# Designing a minibinder against the Peptococcaceae stage 0 sporulation protein A homolog

Target sequence: MARIAIVEDFPAIRELYKYALEPMQAVIQDYPTGSEAIKQLPDFGPDLLILDHRLPDMTGNAIIEHLPQIQSIPIIVISGYLDPEILPRYESLGVSKILAKPIDLALLLEQVSQLLNSAAPS

Starting binder sequence: RISRISSGGLEIITLTITADDGKTYTFYIVIRDGQINVFIFADDPEFADFMEEILEENPDVDYEILRDDDAALVHIYFN

The predicted pose of the binder on its target:
């Protein structure tokens, strides 16, 4: 059973992502801040990370920089604003996909499914 | 443009409307076990003020509005 982590500060958006991902039948854990995510992600051990770029306490790249081992799993970054400087930063950190808000939930589900199948073929 | 996710007792309908001026309004209609939640992401910062005026006069719904410089997010809870 896949383990999916979501880092997003708005409860309504976290709720929306969880609804969209229900067909995966995954274990989903969400975190409202970057600090909460850094603290708890190692113990959760996710197979895929969905990460908002703009969080109340930090930007999403800081989470990856604090937890370099997370680069071994697929990471989807979601942002309403993608500064041209940010795209190369996430690419250098090995992020699998960058999606813009407002997110197409069917596309999100498709990308999550594809990345989990690619990362852990059985 | 319309898309749909269906699984068990969950339905999610996504509708994106592009106005003549190029602004977009994305509606996520989530139906779970008969309960309806509507999420609206608008590429229009004035949309939040417009929706707040309408929603604050309607006692049958609860709502949450978040504003950004370029956008608004409106979440409507139908009871």
């Amino acid at each position: 059973m896949a383990r999916i982590a979501i880092v997003e500060d708005f409860p309504a958006i976290r709720e929306l992502y969880k609804y969209a991902l229900e067909p995966m039948q995954a274990v989903i854990q969400d975190y409202p801040t970057g600090s909460e995510a850094i603290k708890q992600l190692p113990d959760f051990g996710p197979d895929l990370l969905i990460l908002d770029h703009r969080l109340p306490d930090m930007t999403g790249n800081a989470i990856i920089e604090h937890l370099p081992q997370i680069q071994s799993i697929p990471i989807i970054v979601i942002s309403g604003y993608l500064d041209p400087e940010i795209l190369p930063r996430y690419e250098s950190l090995g992020v699998s996909k960058i999606l813009a808000k407002p997110i197409d939930l069917a596309l999100l589900l498709e990308q999550v499914s594809q990345l989990l199948n690619s990362a852990a073929p059985s | 443009r319309i898309s749909r996710i269906s699984s068990g007792g969950l339905e999610i309908i996504t509708l994106t409307i592009t106005a003549d001026d190029g602004k977009t309004y994305t509606f996520y209609i989530v139906i779970r076990d008969g309960q309806i939640n509507v999420f609206i992401f608008a590429d229009d910062p004035e949309f939040a003020d417009f929706m707040e005026e309408i929603l604050e006069e309607n006692p049958d719904v609860d709502y949450e509005i978040l504003r950004d410089d370029d956008a608004a997010l409106v979440h409507i809870y139908f009871n």

All the structures and binding outcomes that follow were computed, and none was measured.

## The strands facing the target's Pro102 and Tyr19

The R1D+F41M variant was predicted to be about as good a binder as the running best, at this point the starting design. Binder position 1 made no lasting contact with either side chain. On the fourth strand, Phe41 had rested against the target's Lys101 and Pro102, whereas methionine reached for the target's Ile13. One greasy contact may have paid for the other, and neither edit was kept.

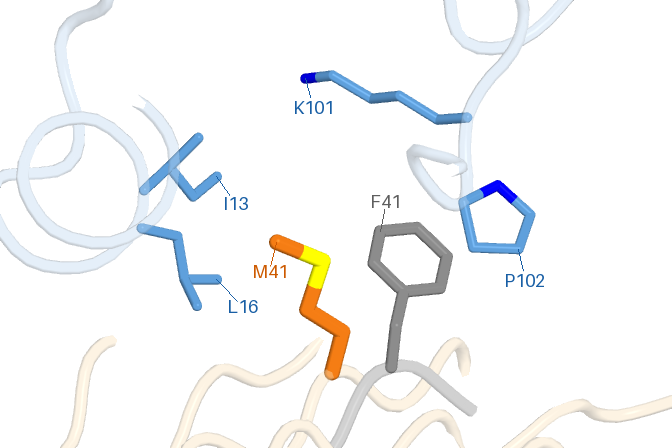
F41M with the target's Ile13, Leu16, Lys101 and Pro102, showing the old side chain in gray, the new one in orange and target residues in blue. These views use one predicted model apiece and draw its polar contacts as dashes; the text follows the consensus of the predictions, so the two can differ.

The I12H variant's predicted binding fell short of the running best. Ile12, on the binder's second strand, had nestled against the target's Tyr19 and Ala20. The variant could not be placed reliably on the target, so its contacts were unknown. A polar ring probably suited this hydrophobic patch poorly, and isoleucine stayed.

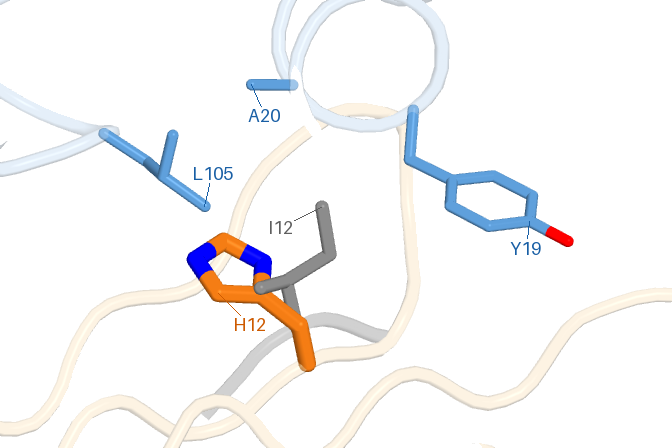
I12H, laid onto the earlier design's pose, with the target's Tyr19, Ala20 and Leu105.

Following F41Y+A71E, predicted affinity rose above that of the running best. The binder's Tyr41 preserved the ring contact with the target's Lys101 and Pro102. In a binder loop, Ala71 had made no lasting contact, while glutamate just brushed that same lysine. An acid near a positive charge could have helped, but so could the tyrosine. Both edits were carried forward.

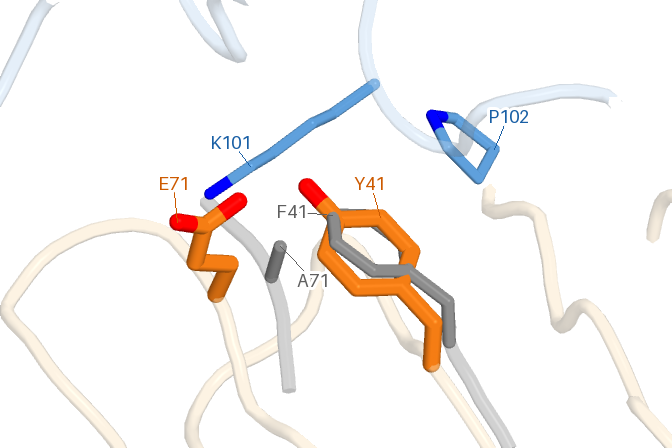
F41Y+A71E with the target's Lys101 and Pro102.

N37H left modelled binding essentially unchanged from the running best. On the binder's fourth strand, asparagine and histidine alike only grazed the target's Tyr19, so there was presumably little to gain or lose. The edit was set aside.

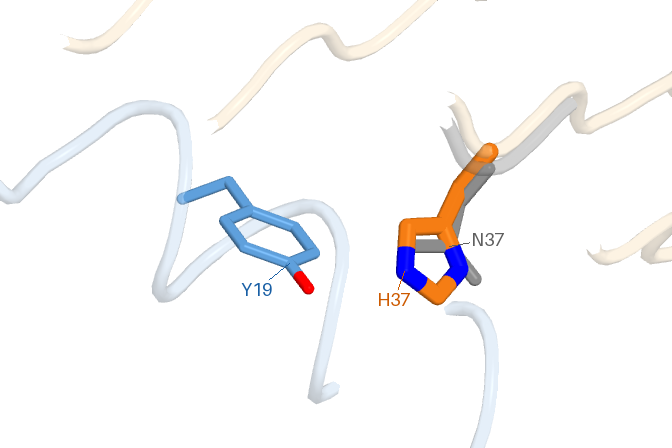
N37H with the target's Tyr19.

With R32K, the binder was expected to grip the target about as well as the running best. Arg32, on its third strand, had formed a salt bridge with the target's Glu22. Lysine retained the bridge and also lay against the glutamate. Either base apparently served, and arginine remained for now.

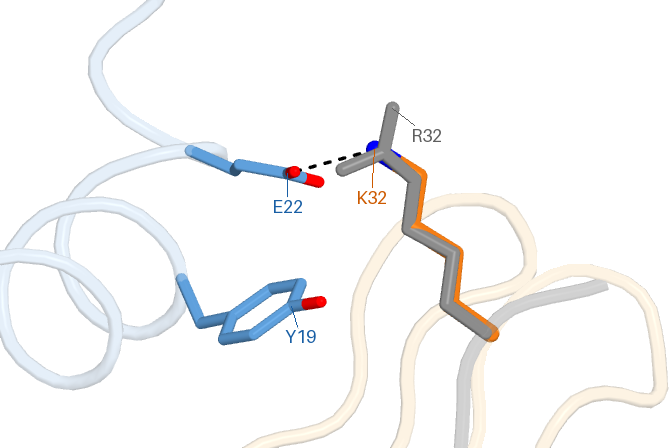
R32K with the target's Tyr19 and Glu22.

## Around the target's Phe10 and Arg54

The L66N+D70E variant was a better binder than the running best, according to the prediction. Leu66, on the binder's fifth strand, had covered the target's Phe10 and Pro11. Asparagine gave up the proline but stayed against Phe10 and hydrogen-bonded to the backbone of the target's Ala12. Backbone groups near the start of a helix often lack partners, and a small polar side chain can supply one.

In the neighbouring binder loop, the longer Glu70 kept the aspartate's salt bridge to the target's Arg54 and now lay along that arginine too. The binder's Asp69 also gained a bridge to Arg54, and its Phe39 reached the target's Tyr19. Both edits were kept, with no way to divide the credit.

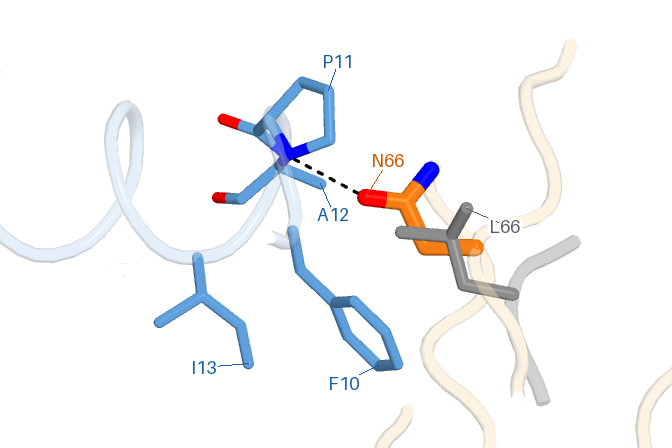
L66N with the target's Phe10, Pro11, Ala12 and Ile13.

The L73I variant's computed binding outperformed the running best. Leucine, on the binder's sixth strand, had touched the target's Ala12 and Ile13. Isoleucine held both and added the target's Phe10. The two side chains are the same size, so the gain probably came from shape, and perhaps from isoleucine's preference for strands. This variant became the running best.

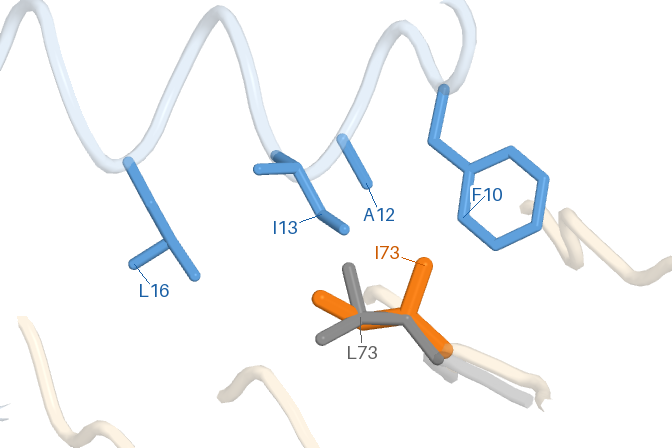
L73I with the target's Phe10, Ala12, Ile13 and Leu16.

After Y28I+D68W+I73F, predicted affinity dropped far below that of the running best. On the binder's third strand, Ile28 still met the target's Leu16 and Leu105, but lacked the hydroxyl with which tyrosine had bonded to the backbone of the target's Ile103. The binder's loop residue 68 stayed against Phe10 as tryptophan and no longer put an acid near the target's Asp9, but it surrendered the salt bridge to Arg54. The binder's Phe73 exchanged the target's Phe10 for Leu16.

The binder also lost its hydrogen bonds from Ser3 to the target's Asp104 and from Asn66 to Ala12, and its Glu70 no longer lay along Arg54. Stripping out so many polar contacts plausibly did the damage, though no single edit could be blamed. All three were dropped.

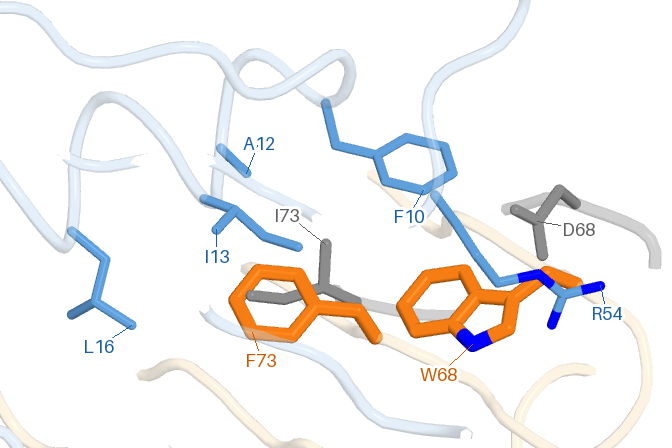
I73F+D68W with the target's Phe10, Ala12, Ile13, Leu16 and Arg54.

## Along the target's Tyr19 helix

L10F+Y41N weakened predicted binding relative to the running best. Leu10, on the binder's second strand, had sat against the target's Tyr19 and Glu22. Phenylalanine shifted to Glu22 and Pro23, and the binder's Ser7 lost its own contact with that proline. Meanwhile the binder's Asn41 let go of Lys101 and Pro102 and, unlike the earlier methionine, found no replacement. Either change could have been costly, and neither was kept.

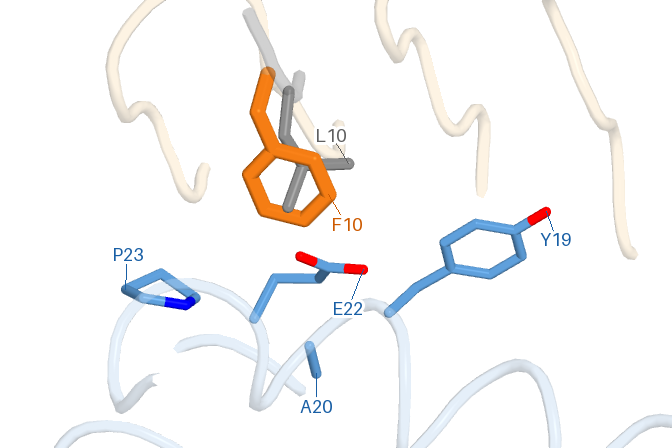
L10F with the target's Tyr19, Ala20, Glu22 and Pro23.

With S7T+R32Y, the modelled grip was about the same as that of the running best. Threonine, on the binder's first strand, touched the target's Pro23 just as serine had. The binder's Tyr32 replaced the salt bridge to Glu22 with a hydrogen bond and leaned on the target's Tyr19. Elsewhere, the binder's Leu10 reached Pro23 and its Asn37 bonded to Tyr19, while its Ser3 lost the bond to Asp104. These exchanges seemed to balance, and the running best stood.

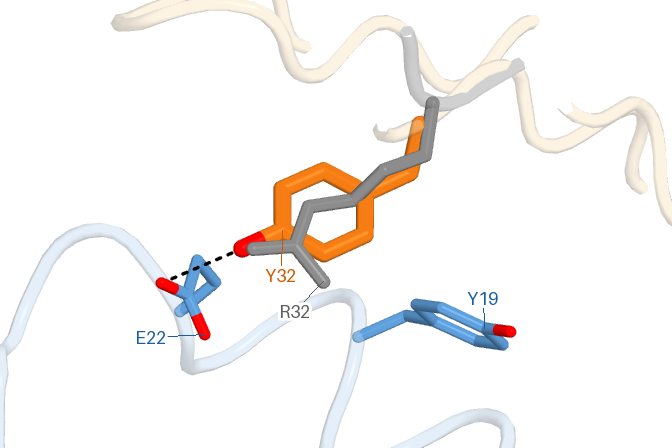
R32Y with the target's Tyr19 and Glu22.

## The target's Gly80 and Lys101 loops

The L15F+D43K+D60N variant was predicted to be a far better binder than the running best. Binder positions 15 and 60 had no lasting contact before or after, and neither had its loop residue Asp43. Lys43, however, settled against the target's Gly80 and hydrogen-bonded to the backbones of Gly80 and Lys101. Lysine is long enough to carry its amino group to exposed carbonyls, to which aspartate cannot normally donate. That made D43K the likeliest contributor, although it was never tested alone. All three edits were carried forward.

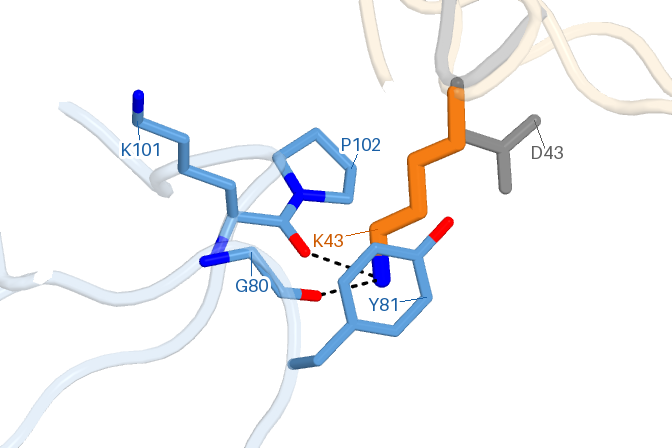
D43K with the target's Gly80, Tyr81, Lys101 and Pro102.

## The target's Tyr19 and Glu22

The R32K+N37H variant's predicted binding paralleled the running best. The binder's Lys32 maintained the bridge to the target's Glu22 and added contact with Tyr19. Its His37 now hydrogen-bonded to that tyrosine, which asparagine had only skimmed. The extra contacts brought no evident benefit, and the pair was set aside.

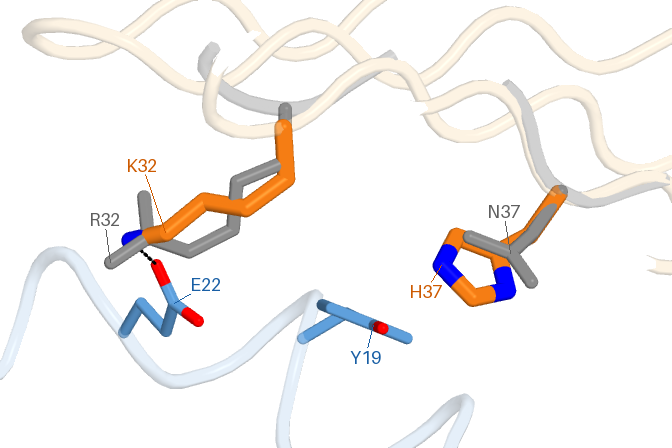
R32K+N37H with the target's Tyr19 and Glu22.

When R32K was tried alone on this newer running best, computed affinity was again maintained. Lysine reproduced arginine's contacts with the target's Glu22, and the binder's His75 picked up a hydrogen bond to the target's Glu15. The two bases still looked interchangeable, and the edit was not adopted.

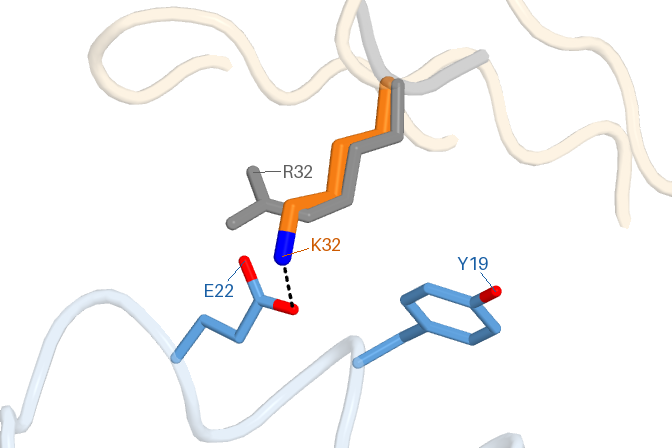
R32K with the target's Tyr19 and Glu22.

R32K+N37H+N58M+Y77I strengthened predicted binding over the running best. The binder's Lys32 again bridged to Glu22 and touched Tyr19, and its His37 again bonded to Tyr19. That pair had been neutral by itself, which pointed to N58M or Y77I, perhaps in combination with it. Yet neither the binder's loop position 58 nor its sixth-strand position 77 engaged the target. The binder's Phe39 even lost contact with the target's Glu15, and its Glu64 came close to that like charge. The contacts did not explain the gain, but all four edits were kept.

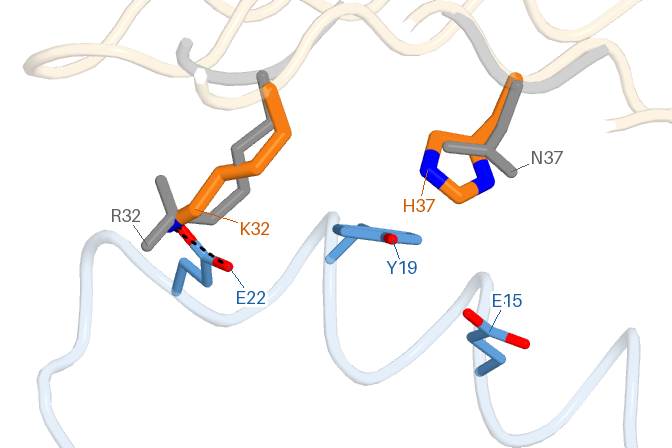
R32K+N37H with the target's Glu15, Tyr19 and Glu22.

## The rim near the target's Phe10 and Pro23

With Y63F+R67K, the binder was expected to hold the target about as firmly as the running best. Both edits lay on its fifth strand, where position 63 stayed clear of the target and position 67 only brushed the target's Phe10 with either base. The binder's Ile12 lost contact with the target's Leu105 at no apparent cost. Neither edit was retained.

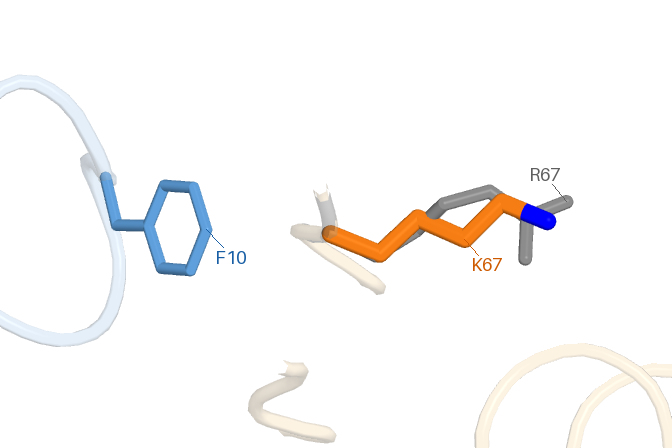
R67K with the target's Phe10.

The L10Y variant was predicted to be a worse binder than the running best. Like phenylalanine before it, tyrosine lay against the target's Glu22 and Pro23, giving up leucine's snug contact with Tyr19, although it did hydrogen-bond to that residue's backbone. The binder's Ser7 again lost Pro23, and its Ser3 lost Asp104. This single edit suggested that a ring here displaced the neighbouring strand, at a cost the new bond could not repay. Leucine stayed.

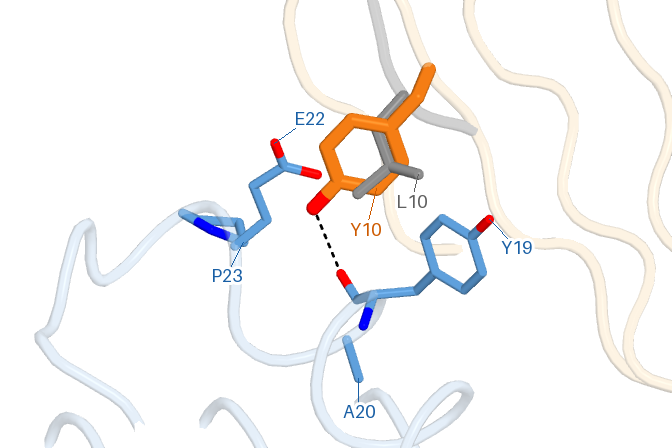
L10Y with the target's Tyr19, Ala20, Glu22 and Pro23.

The S6K+R67K variant's modelled binding matched the running best. Position 6, on the binder's first strand, made no lasting contact as serine or lysine, and its Lys67 was as marginal to the target's Phe10 as arginine had been. Both edits were left behind.

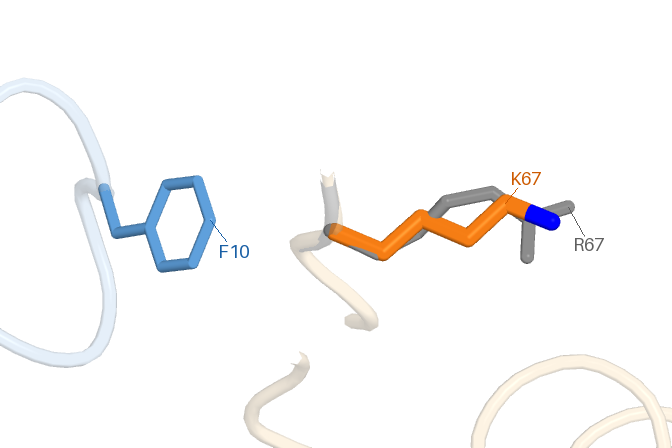
R67K with the target's Phe10.

## What this target wants from a binder

The best design overall carried L15F+R32K+N37H+F41Y+D43K+N58M+D60N+L66N+D70E+A71E+L73I+Y77I. It was predicted to bind far better than the starting design, and its interface was modelled with confidence.

Final binder sequence: RISRISSGGLEIITFTITADDGKTYTFYIVIKDGQIHVFIYAKDPEFADFMEEILEEMPNVDYEINRDDEEAIVHIIFN

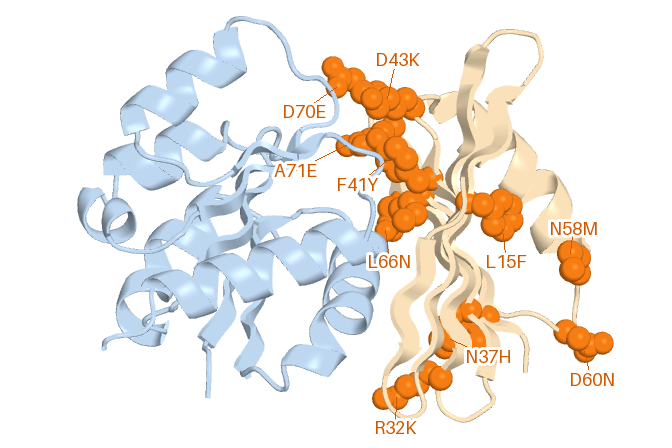
The final complex, with the target in pale blue, the binder in pale orange and side chains that differ from the start as orange spheres.

The predictions favored a hydrophobic sheet laid over the target's Leu16, Tyr19, Ala20 and Leu105. The binder's Leu10 and Ile12 did better than the replacements tried, while its Ile5, Val30 and Phe39 contributed contacts but were never varied. Its Tyr28 combined a ring with a hydrogen bond to the target's Ile103 backbone, and its Tyr41 covered Lys101 and Pro102. Against the target's Phe10, Ala12 and Ile13, isoleucine was preferred at binder position 73.

Around that core, the favored designs had polar side chains that reached the target's backbone, notably Lys43 and Asn66. They also had an acidic loop, with Asp68, Asp69 and Glu70 bridging to the target's Arg54 and Glu71 to its Lys101. Most of these were tested only alongside other edits, so their individual worth remained uncertain. Opposite the target's Glu22, binder position 32 accepted arginine, lysine or tyrosine.

The predictions argued against an aromatic ring at binder position 10 and histidine at position 12. Less directly, they argued against a short polar residue at position 41, and against trading the polar contacts of Tyr28 and Asp68 for purely hydrophobic ones.